# Fitting a minibinder to a strand-and-loop surface of NEURL4

This site on human Neuralized-like protein 4 (NEURL4) poses a problem of mixed chemistry. Its strands offer nonpolar side chains, while the neighboring loops carry charges of both signs. A binder has to cover the greasy patches without stripping water from polar groups that it cannot partner.

Target sequence: TLEFLENHGKNILLSNGNRTATRVASYNQGIVVINQPLVPQLLVQVRIDFLNRQWTSSLVLGVITCAPERLNFPASACALKRAAWLLRGRGVFHNGLKICEKFGPNLDTCPEGTILGLRLDSSGGLHLHVNGVDQGVAVPDVPQPCHALVDLYGQCEQVTIVNP

The starting design is an 80-residue minibinder: SKYRVTIEVEGDPRALKRVALMIRWIAEKLGLKVEIEVKDGKLRITIEGLSEELAKELAEYLKLLAEDWGLKVEVKIEES

The predicted pose of the binder on its target:
């Protein structure tokens, strides 16, 4: 069963059998990680439950390629300088470097109820899904094992793991 | 002025192939020209036309990328 790991950002409260993550303070310290690594047949999906539009930026979505259980998370995912492939706004980031200016929809404008998905294809390509629609390959080859990551940043105050 | 980053990477042949493809893809996304060749069992990757600041940033980035794949890497930056 997919759940968020107990190792998470310090402003996160887990609920709903660890399938719901809520950022209960501030605008950051909201990193959560899915407990199972991605495999080609696994689609990990989260629904945006609550947004606070007073902030300008929203959630970050991506993967980490290091073991997540005892990792010390920074205040935001974009500060990860190792082992991270991230989608933020329309950009793709790896280890702090923006490598693609424009991929998929703008995550900063996704409304409440949006379902965002991540999966690997058979070549190790990382795909983004938005409301069931495959947006294509964000990163063509991600080292495995890797785990899906969500940073409940800025606008994004709650997400829930949902089944495909 | 323009700078060149050269990296030489060695290790498992399958990882070398994957890193080469990833670096070519990244260079394409950044609008950079990349040359990739195999020499003496090592992968040599050269990227030219860089500002000094980008060359330094890219050199460190590529070093860490290769190391994430378990590869041994050496990097140099030269003015071209």
């Amino acid at each position: 069963t997919l759940e968020f790991l107990e190792n998470h950002g310090k402003n996160i409260l887990l609920s709903n059998g660890n399938r719901t993550a809520t950022r209960v303070a501030s605008y950051n310290q909201g990193i959560v990680v899915i407990n199972q690594p991605l495999v080609p047949q696994l689609l990990v999906q989260v629904r945006i439950d609550f947004l606070n539009r007073q902030w300008t930026s929203s959630l970050v979505l991506g993967v980490i390629t290091c073991a997540p259980e005892r990792l010390n998370f920074p205040a935001s995912a974009c500060a990860l300088k190792r082992a991270a492939w991230l989608l933020r706004g329309r950009g793709v980031f790896h280890n702090g470097l923006k490598i693609c200016e424009k991929f998929g929809p703008n995550l900063d404008t996704c409304p409440e109820g949006t379902i965002l998905g991540l999966r690997l294809d058979s070549s190790g390509g990382l795909h983004l899904h938005v409301n069931g629609v495959d947006q294509g390959v964000a990163v063509p080859d991600v080292p495995q094992p890797c785990h899906a990551l969500v940073d409940l940043y800025g606008q994004c105050e709650q997400v829930t793991i949902v089944n495909p | 002025s323009k700078y060149r980053v050269t990296i030489e990477v060695e290790g498992d042949p399958r990882a070398l192939k994957r890193v080469a493809l990833m670096i070519r893809w990244i260079a394409e996304k950044l609008g950079l020209k990349v040359e990739i060749e195999v020499k003496d069992g090592k992968l040599r990757i050269t990227i030219e036309g860089l500002s000094e600041e980008l060359a330094k940033e890219l050199a460190e980035y590529l070093k860490l990328l290769a190391e994430d794949w378990g590869l041994k890497v050496e990097v140099k930056i030269e003015e071209s």

All structures here are computer models, and every effect on binding is predicted from them rather than measured. Target residues are always labeled as such; all others belong to the binder.

Two helices form the starting interface. On helix 1, R18 makes a salt bridge with target D141, M22 rests against target W85, P140 and D141, and W25, I26 and L30 gather around target I99. On helix 2, Y61 hydrogen-bonds to target H94, D68 pairs with target R82, and W69 lies against target D141 and P143.

## Helix 1 and the charged borders

The first mutant combines K29L on helix 1 with E57V on helix 2. K29 grazes target I99 and C100, and E57 just reaches target L97. This binder is predicted to bind far more weakly than the starting design, which stays in place. No reliable pose emerges, so contacts cannot explain the loss, though lightly touching charged residues may matter more than they appear to.

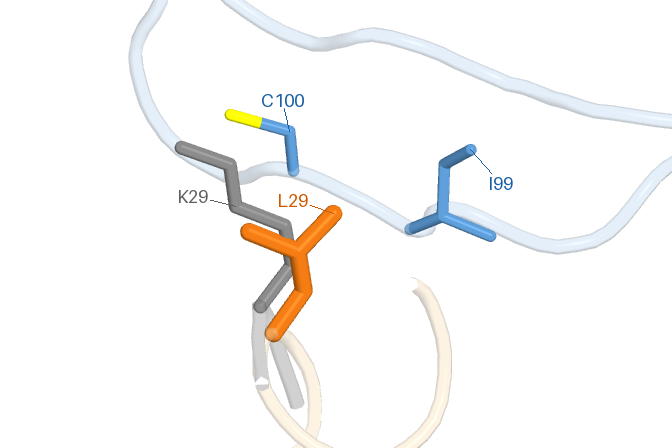
K29L is shown near target I99 and C100, with the old side chain gray, the new one orange and target residues blue. Throughout, dashed lines are the polar contacts of just the one model drawn; some don't hold up in repeat predictions, and the text doesn't count them.

The next mutant pairs R14E, at a helix 1 position without a lasting contact, with D68N, at the salt bridge to target R82. The prediction flags a large loss of affinity, and both are dropped. Again the binder cannot be placed with confidence. Asparagine resembles aspartate in shape but lacks its charge, so a broken ion pair is a plausible cause.

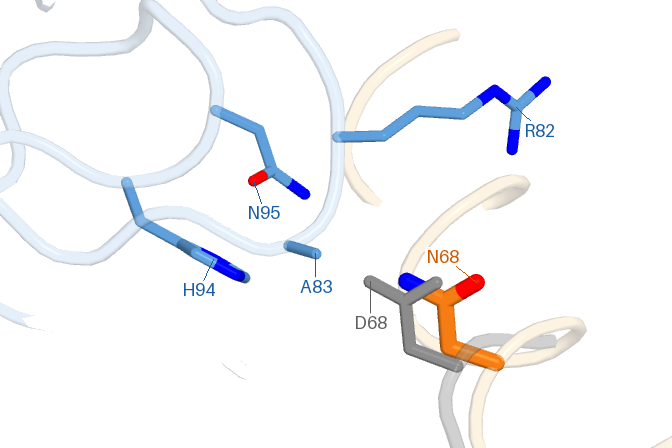
D68N is shown with target R82, A83, H94 and N95.

R14E is now tried with L21R, also on helix 1; neither original residue holds on to the target. This mutant is expected to bind slightly more tightly and becomes the best design so far. The new residues make no steady contact either, but L65 now meets target H94 and E67 pairs with target R82, so the benefit may be indirect. Tolerance of E14 here points to D68N as the earlier liability.

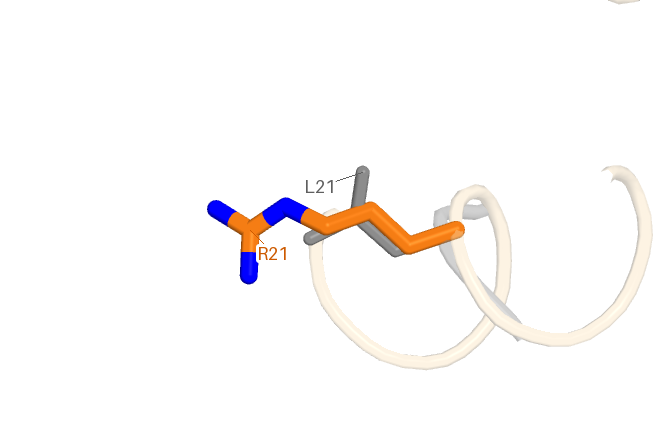
L21R is shown with no target residue close enough to draw.

R21L restores leucine at a position that makes no contact, while L30M replaces a helix 1 leucine that brushes target L97, K98 and I99. The predicted effect on binding, judged against the best design so far, is neutral, and neither is kept. The flexible methionine settles against target L97 and I99, and E57 also meets target L97, but this extra packing brings no evident net benefit.

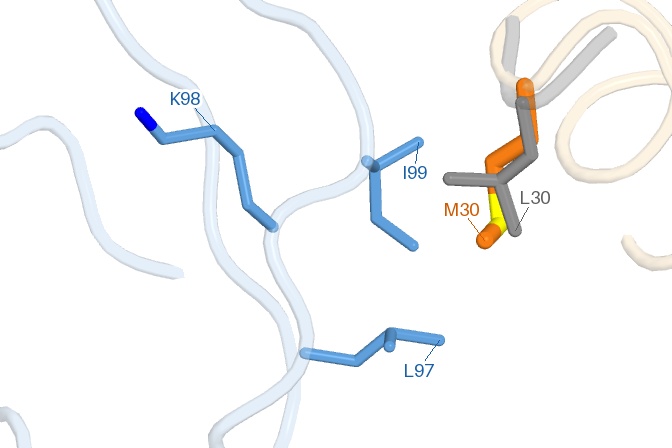
L30M is shown beside target L97, K98 and I99.

Another mutant joins R21L to K29R, changing the lysine that skims target I99. It is computed to bind more weakly and is set aside. R29 does lie against target C100, so the added contact does not explain the result. Since the preceding mutant tolerates R21L, suspicion falls on the arginine: a positive charge alone may not be enough at position 29.

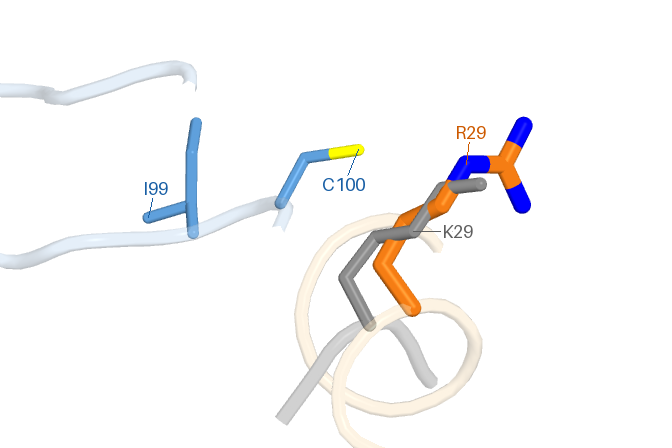
K29R is shown near target I99 and C100.

## Helix 1 between loop and strand

R18Y, R21L and M22L come together. R18 supplies the salt bridge to target D141, R21 has no steady partner, and M22 covers target W85, P140 and D141. The prediction suggests little change in affinity, and the set is not adopted.

The pose nevertheless shifts. Y18 hydrogen-bonds to the backbone of target D141 and leans on target D141 and P143, while L22 retains only target W85. W25 leaves target I99, and L65 and E67 lose their partners. Gains and losses plausibly cancel.

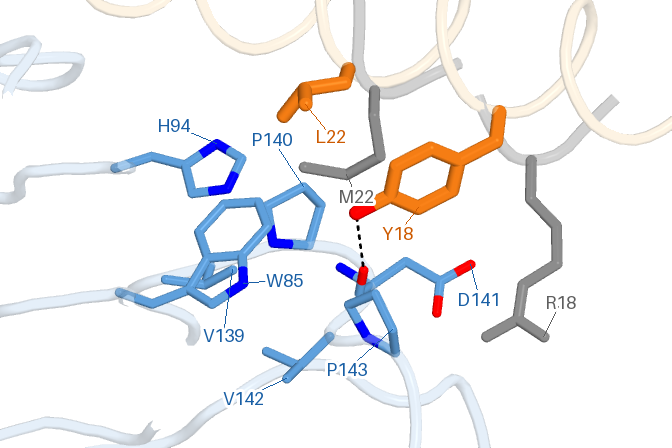
R18Y and M22L are shown with target residues including W85, P140, D141 and P143.

R21L is next paired with I26F, which replaces a helix 1 isoleucine nestled against target I99. This binder is modeled as binding far more loosely and is discarded. It has no dependable pose to inspect. Because other mutants carrying R21L suffer much less, the likely culprit is the phenylalanine, whose rigid ring may not fit where a compact, branched side chain does.

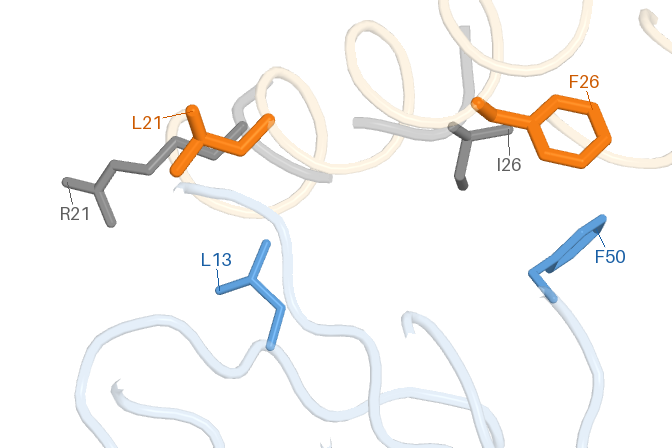
R21L and I26F are shown with the old binder laid onto the new pose, alongside target L13 and F50.

R18Y and M22L, facing target D141 and W85, return with L58M and W69Y on helix 2. L58 has no regular contact, whereas W69 lies along target D141, V142 and P143. The computed effect on binding is an improvement, and all four substitutions enter the best design so far.

In a shifted pose, Y18 and L22 make the same contacts as in their earlier appearance, and L65 and E67 again disengage. M58 reaches target L97, while Y69 only brushes target P143. Compared with that earlier mutant, this one has R21, M58 and Y69. Methionine's longer reach is an attractive explanation, but its contribution is not isolated.

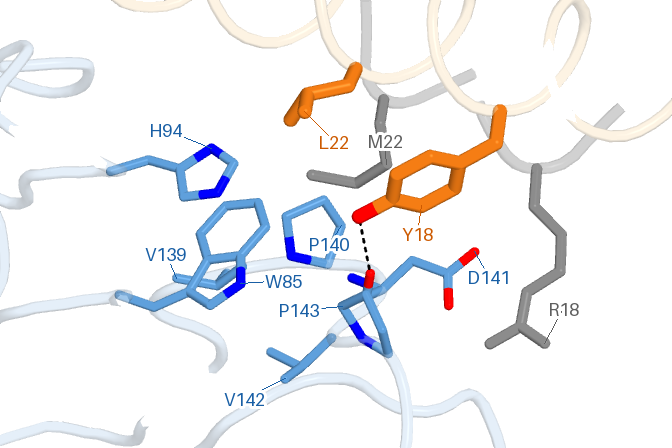
R18Y and M22L are shown with target W85, H94 and the stretch from V139 to P143.

K29F alone puts an aromatic ring in place of the lysine at the fringe of target I99. The mutant is predicted to bind far more weakly, so K29 stays. F29 merely grazes target I99 and P140. W25 gains target V139 and E57 gains target L97, but Y18 loses target P143. The ring may sacrifice a well-hydrated charge for little burial. Together with the leucine and arginine mutants, this suggests a preference for lysine's slender, charged side chain.

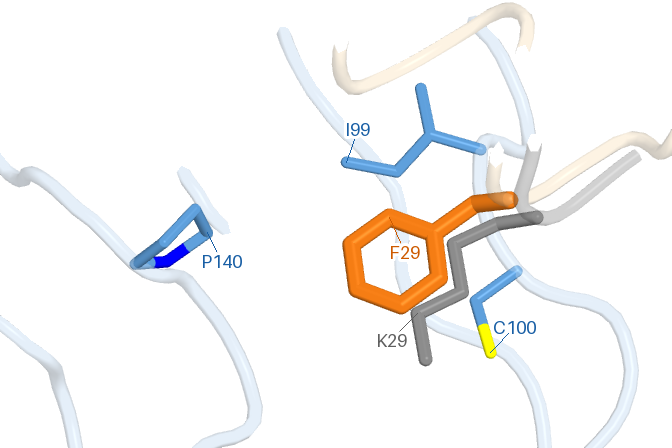
K29F is shown near target I99, C100 and P140.

## Position 30, helix 2 and the supporting strands

L30M, L64E and Y69W alter both helices. L30 rests on target I99, while L64 and Y69 lightly touch target K81 and P143, respectively. The models flag a loss of affinity, and none is retained. M30 and E64 keep their predecessors' contacts, and W69 sits more fully on target P143, so the contacts offer no clear cause. Notably, placing glutamate near target K81 produces no salt bridge.

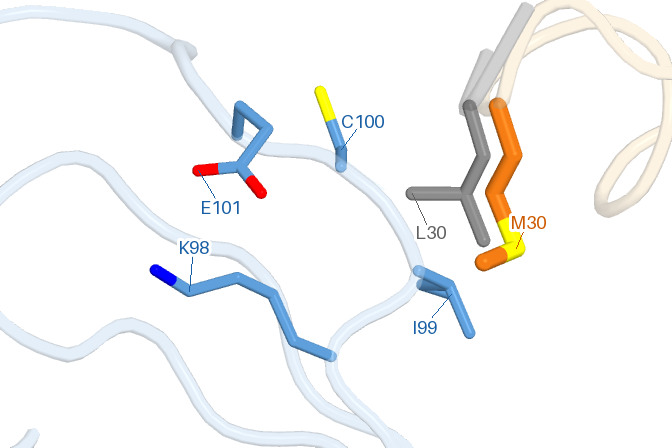
L30M is shown with target K98, I99, C100 and E101.

L30M, at the contact with target I99, is then combined with E79L on strand 4, where glutamate has no steady target partner. The mutant is expected to bind much like the best design so far, which is unchanged. M30 still covers target I99, and E57 picks up target L97. Leucine and methionine seem nearly interchangeable here, as their similar size and nonpolar character would suggest.

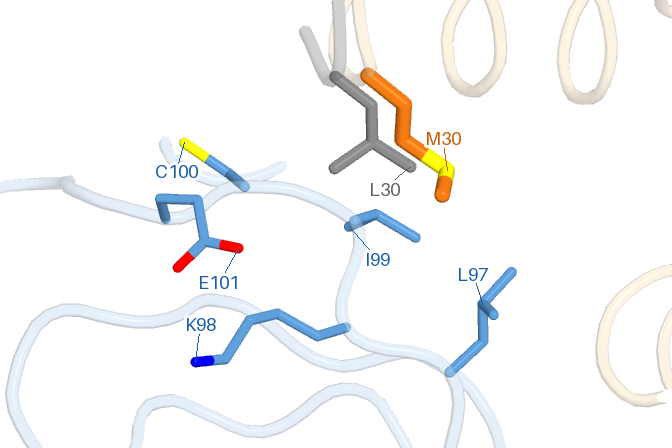
L30M is shown along target residues L97 through E101.

I47L changes a strand 3 residue without a target contact, and D68E lengthens the acid that pairs with target R82. The predicted effect on binding is a large improvement, and both are carried forward.

E68 trades the salt bridge for packing against target R82 and A83, with hydrogen bonds to the backbone of target A83 and to target N95. E57 also meets target L97. The extra methylene probably lets the carboxylate reach partners beyond aspartate's range, although I47L may contribute through the binder's own packing.

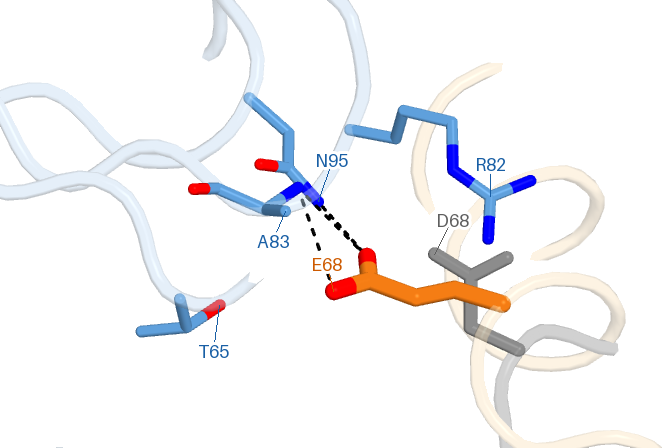
D68E is shown with target T65, R82, A83 and N95.

V34L on strand 2, K63E on helix 2 and S80E at the chain's end all replace residues that do not regularly meet the target. This binder is computed to bind about as strongly as the best design so far and is not adopted. The new side chains also stay out of contact, which probably explains why the added negative charge matters little.

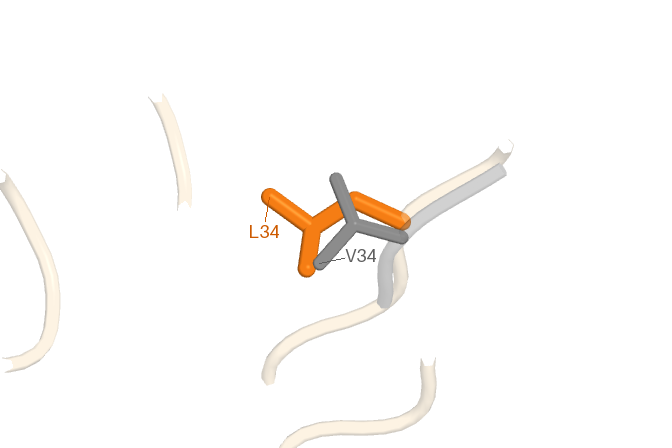
V34L is shown with no target residue within drawing range.

G31R changes a loop glycine with no target partner, and Y69W enlarges the ring that skims target P143. The prediction points to essentially unchanged affinity, so neither is kept. R31 finds no partner, and W69 lies more closely against target P143, apparently to little advantage.

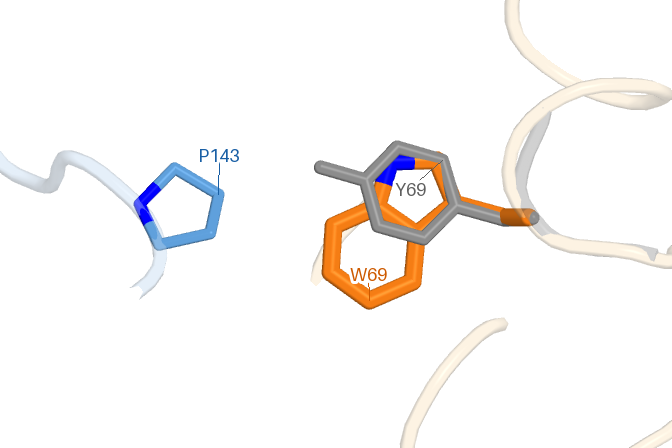
Y69W is shown beside target P143.

Y69W on its own changes only that light touch on target P143. The mutant is modeled as binding about as tightly as the best design so far, and Y69 remains. W69 covers target P143 and L64 meets target K81, while E57 loses target L97. Either ring seems adequate. With both Y69W and L30M tolerated elsewhere, L64E becomes the likeliest cause of the predicted loss when those three are combined.

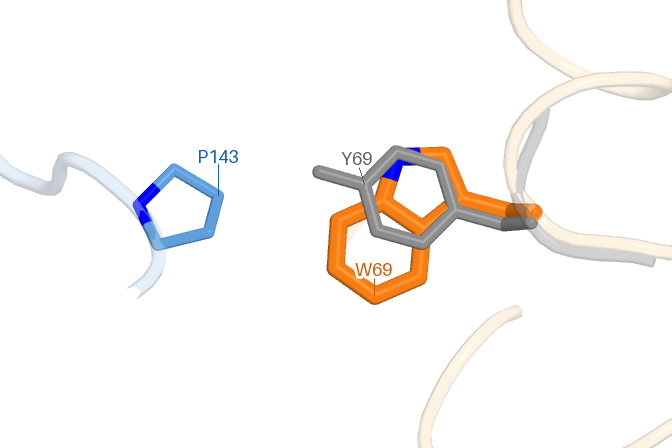
Y69W is shown with target P143.

E57F, M58Y and Y69G all lie on helix 2. E57 and M58 rest against target L97, and Y69 grazes target P143. The computed effect on binding is a large reduction, and the set is rejected. Both new rings touch target L97, as does L30, but G69 has no contact and E68 loses its packing against target R82. The rings may crowd the interface, or glycine may loosen the helix next to E68; this mutant cannot separate the two.

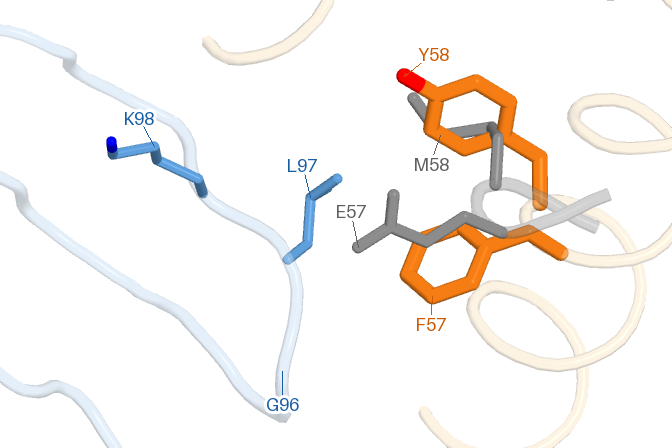
E57F and M58Y are shown with target G96, L97 and K98.

L30M and E79L are tried again, now alongside L47 and E68. As before, L30 sits on target I99 and E79 lacks a target contact. The prediction flags a slight gain in affinity, and both are kept. M30 preserves the contact with target I99 and L79 makes none, leaving the gain unexplained. The same pair is neutral in the earlier background, so this small edge deserves caution.

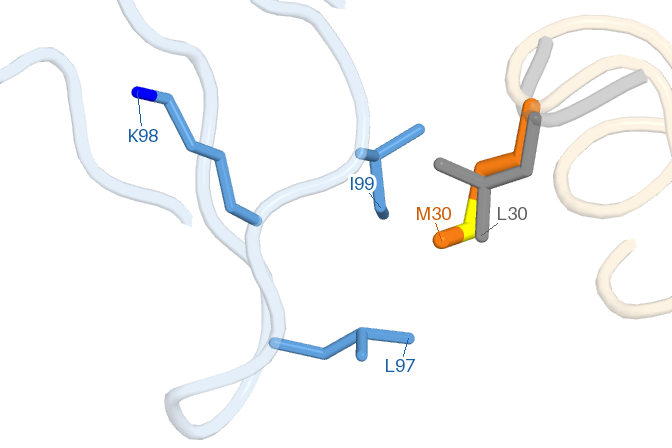
L30M is shown near target L97, K98 and I99.

## The interface as a whole

The best design overall, predicted to bind far more strongly than the start, is: SKYRVTIEVEGDPEALKYVARLIRWIAEKMGLKVEIEVKDGKLRITLEGLSEELAKEMAEYLKLLAEEYGLKVEVKIELS

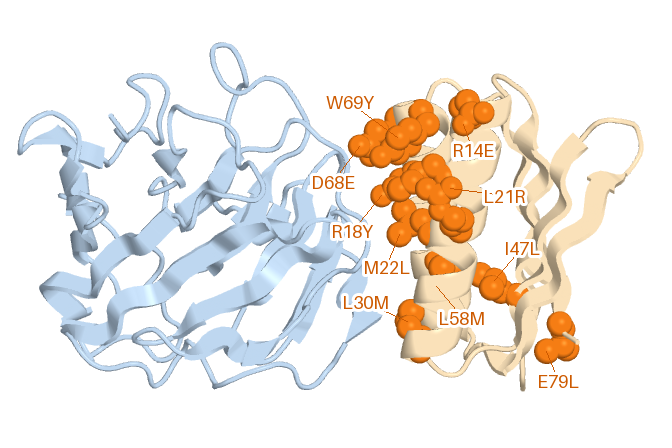
The final complex is shown with the target pale blue, the binder pale orange and side chains that differ from the start as orange spheres.

This design carries R14E, R18Y, L21R, M22L, L30M, I47L, L58M, D68E, W69Y and E79L, and its interface is modeled with confidence.

Over the target's strands, the predictions favor a fitted nonpolar surface. L22 and W25 cover target W85, while W25, I26 and either leucine or methionine at position 30 surround target I99. M58 and Y61 meet target L97, with E57 alongside. Y61 also hydrogen-bonds to target H94, though neither it nor W25 is ever varied.

At the target's loops, the predictions favor polar groups with enough reach. Glutamate at position 68, part of the largest predicted gain, links the backbone of target A83 with target N95. Y18 hydrogen-bonds to the backbone of target D141, whose charge is paired with R21 in the final model. Position 69 accepts tyrosine or tryptophan.

The clearest thing to avoid is phenylalanine at position 29, where lysine is the favored residue. Less directly, because the evidence comes from combined substitutions, the predictions also argue against a bulky ring at 26, an acid at 64, a neutral amide at 68, and aromatics at 57 and 58 together with glycine at 69.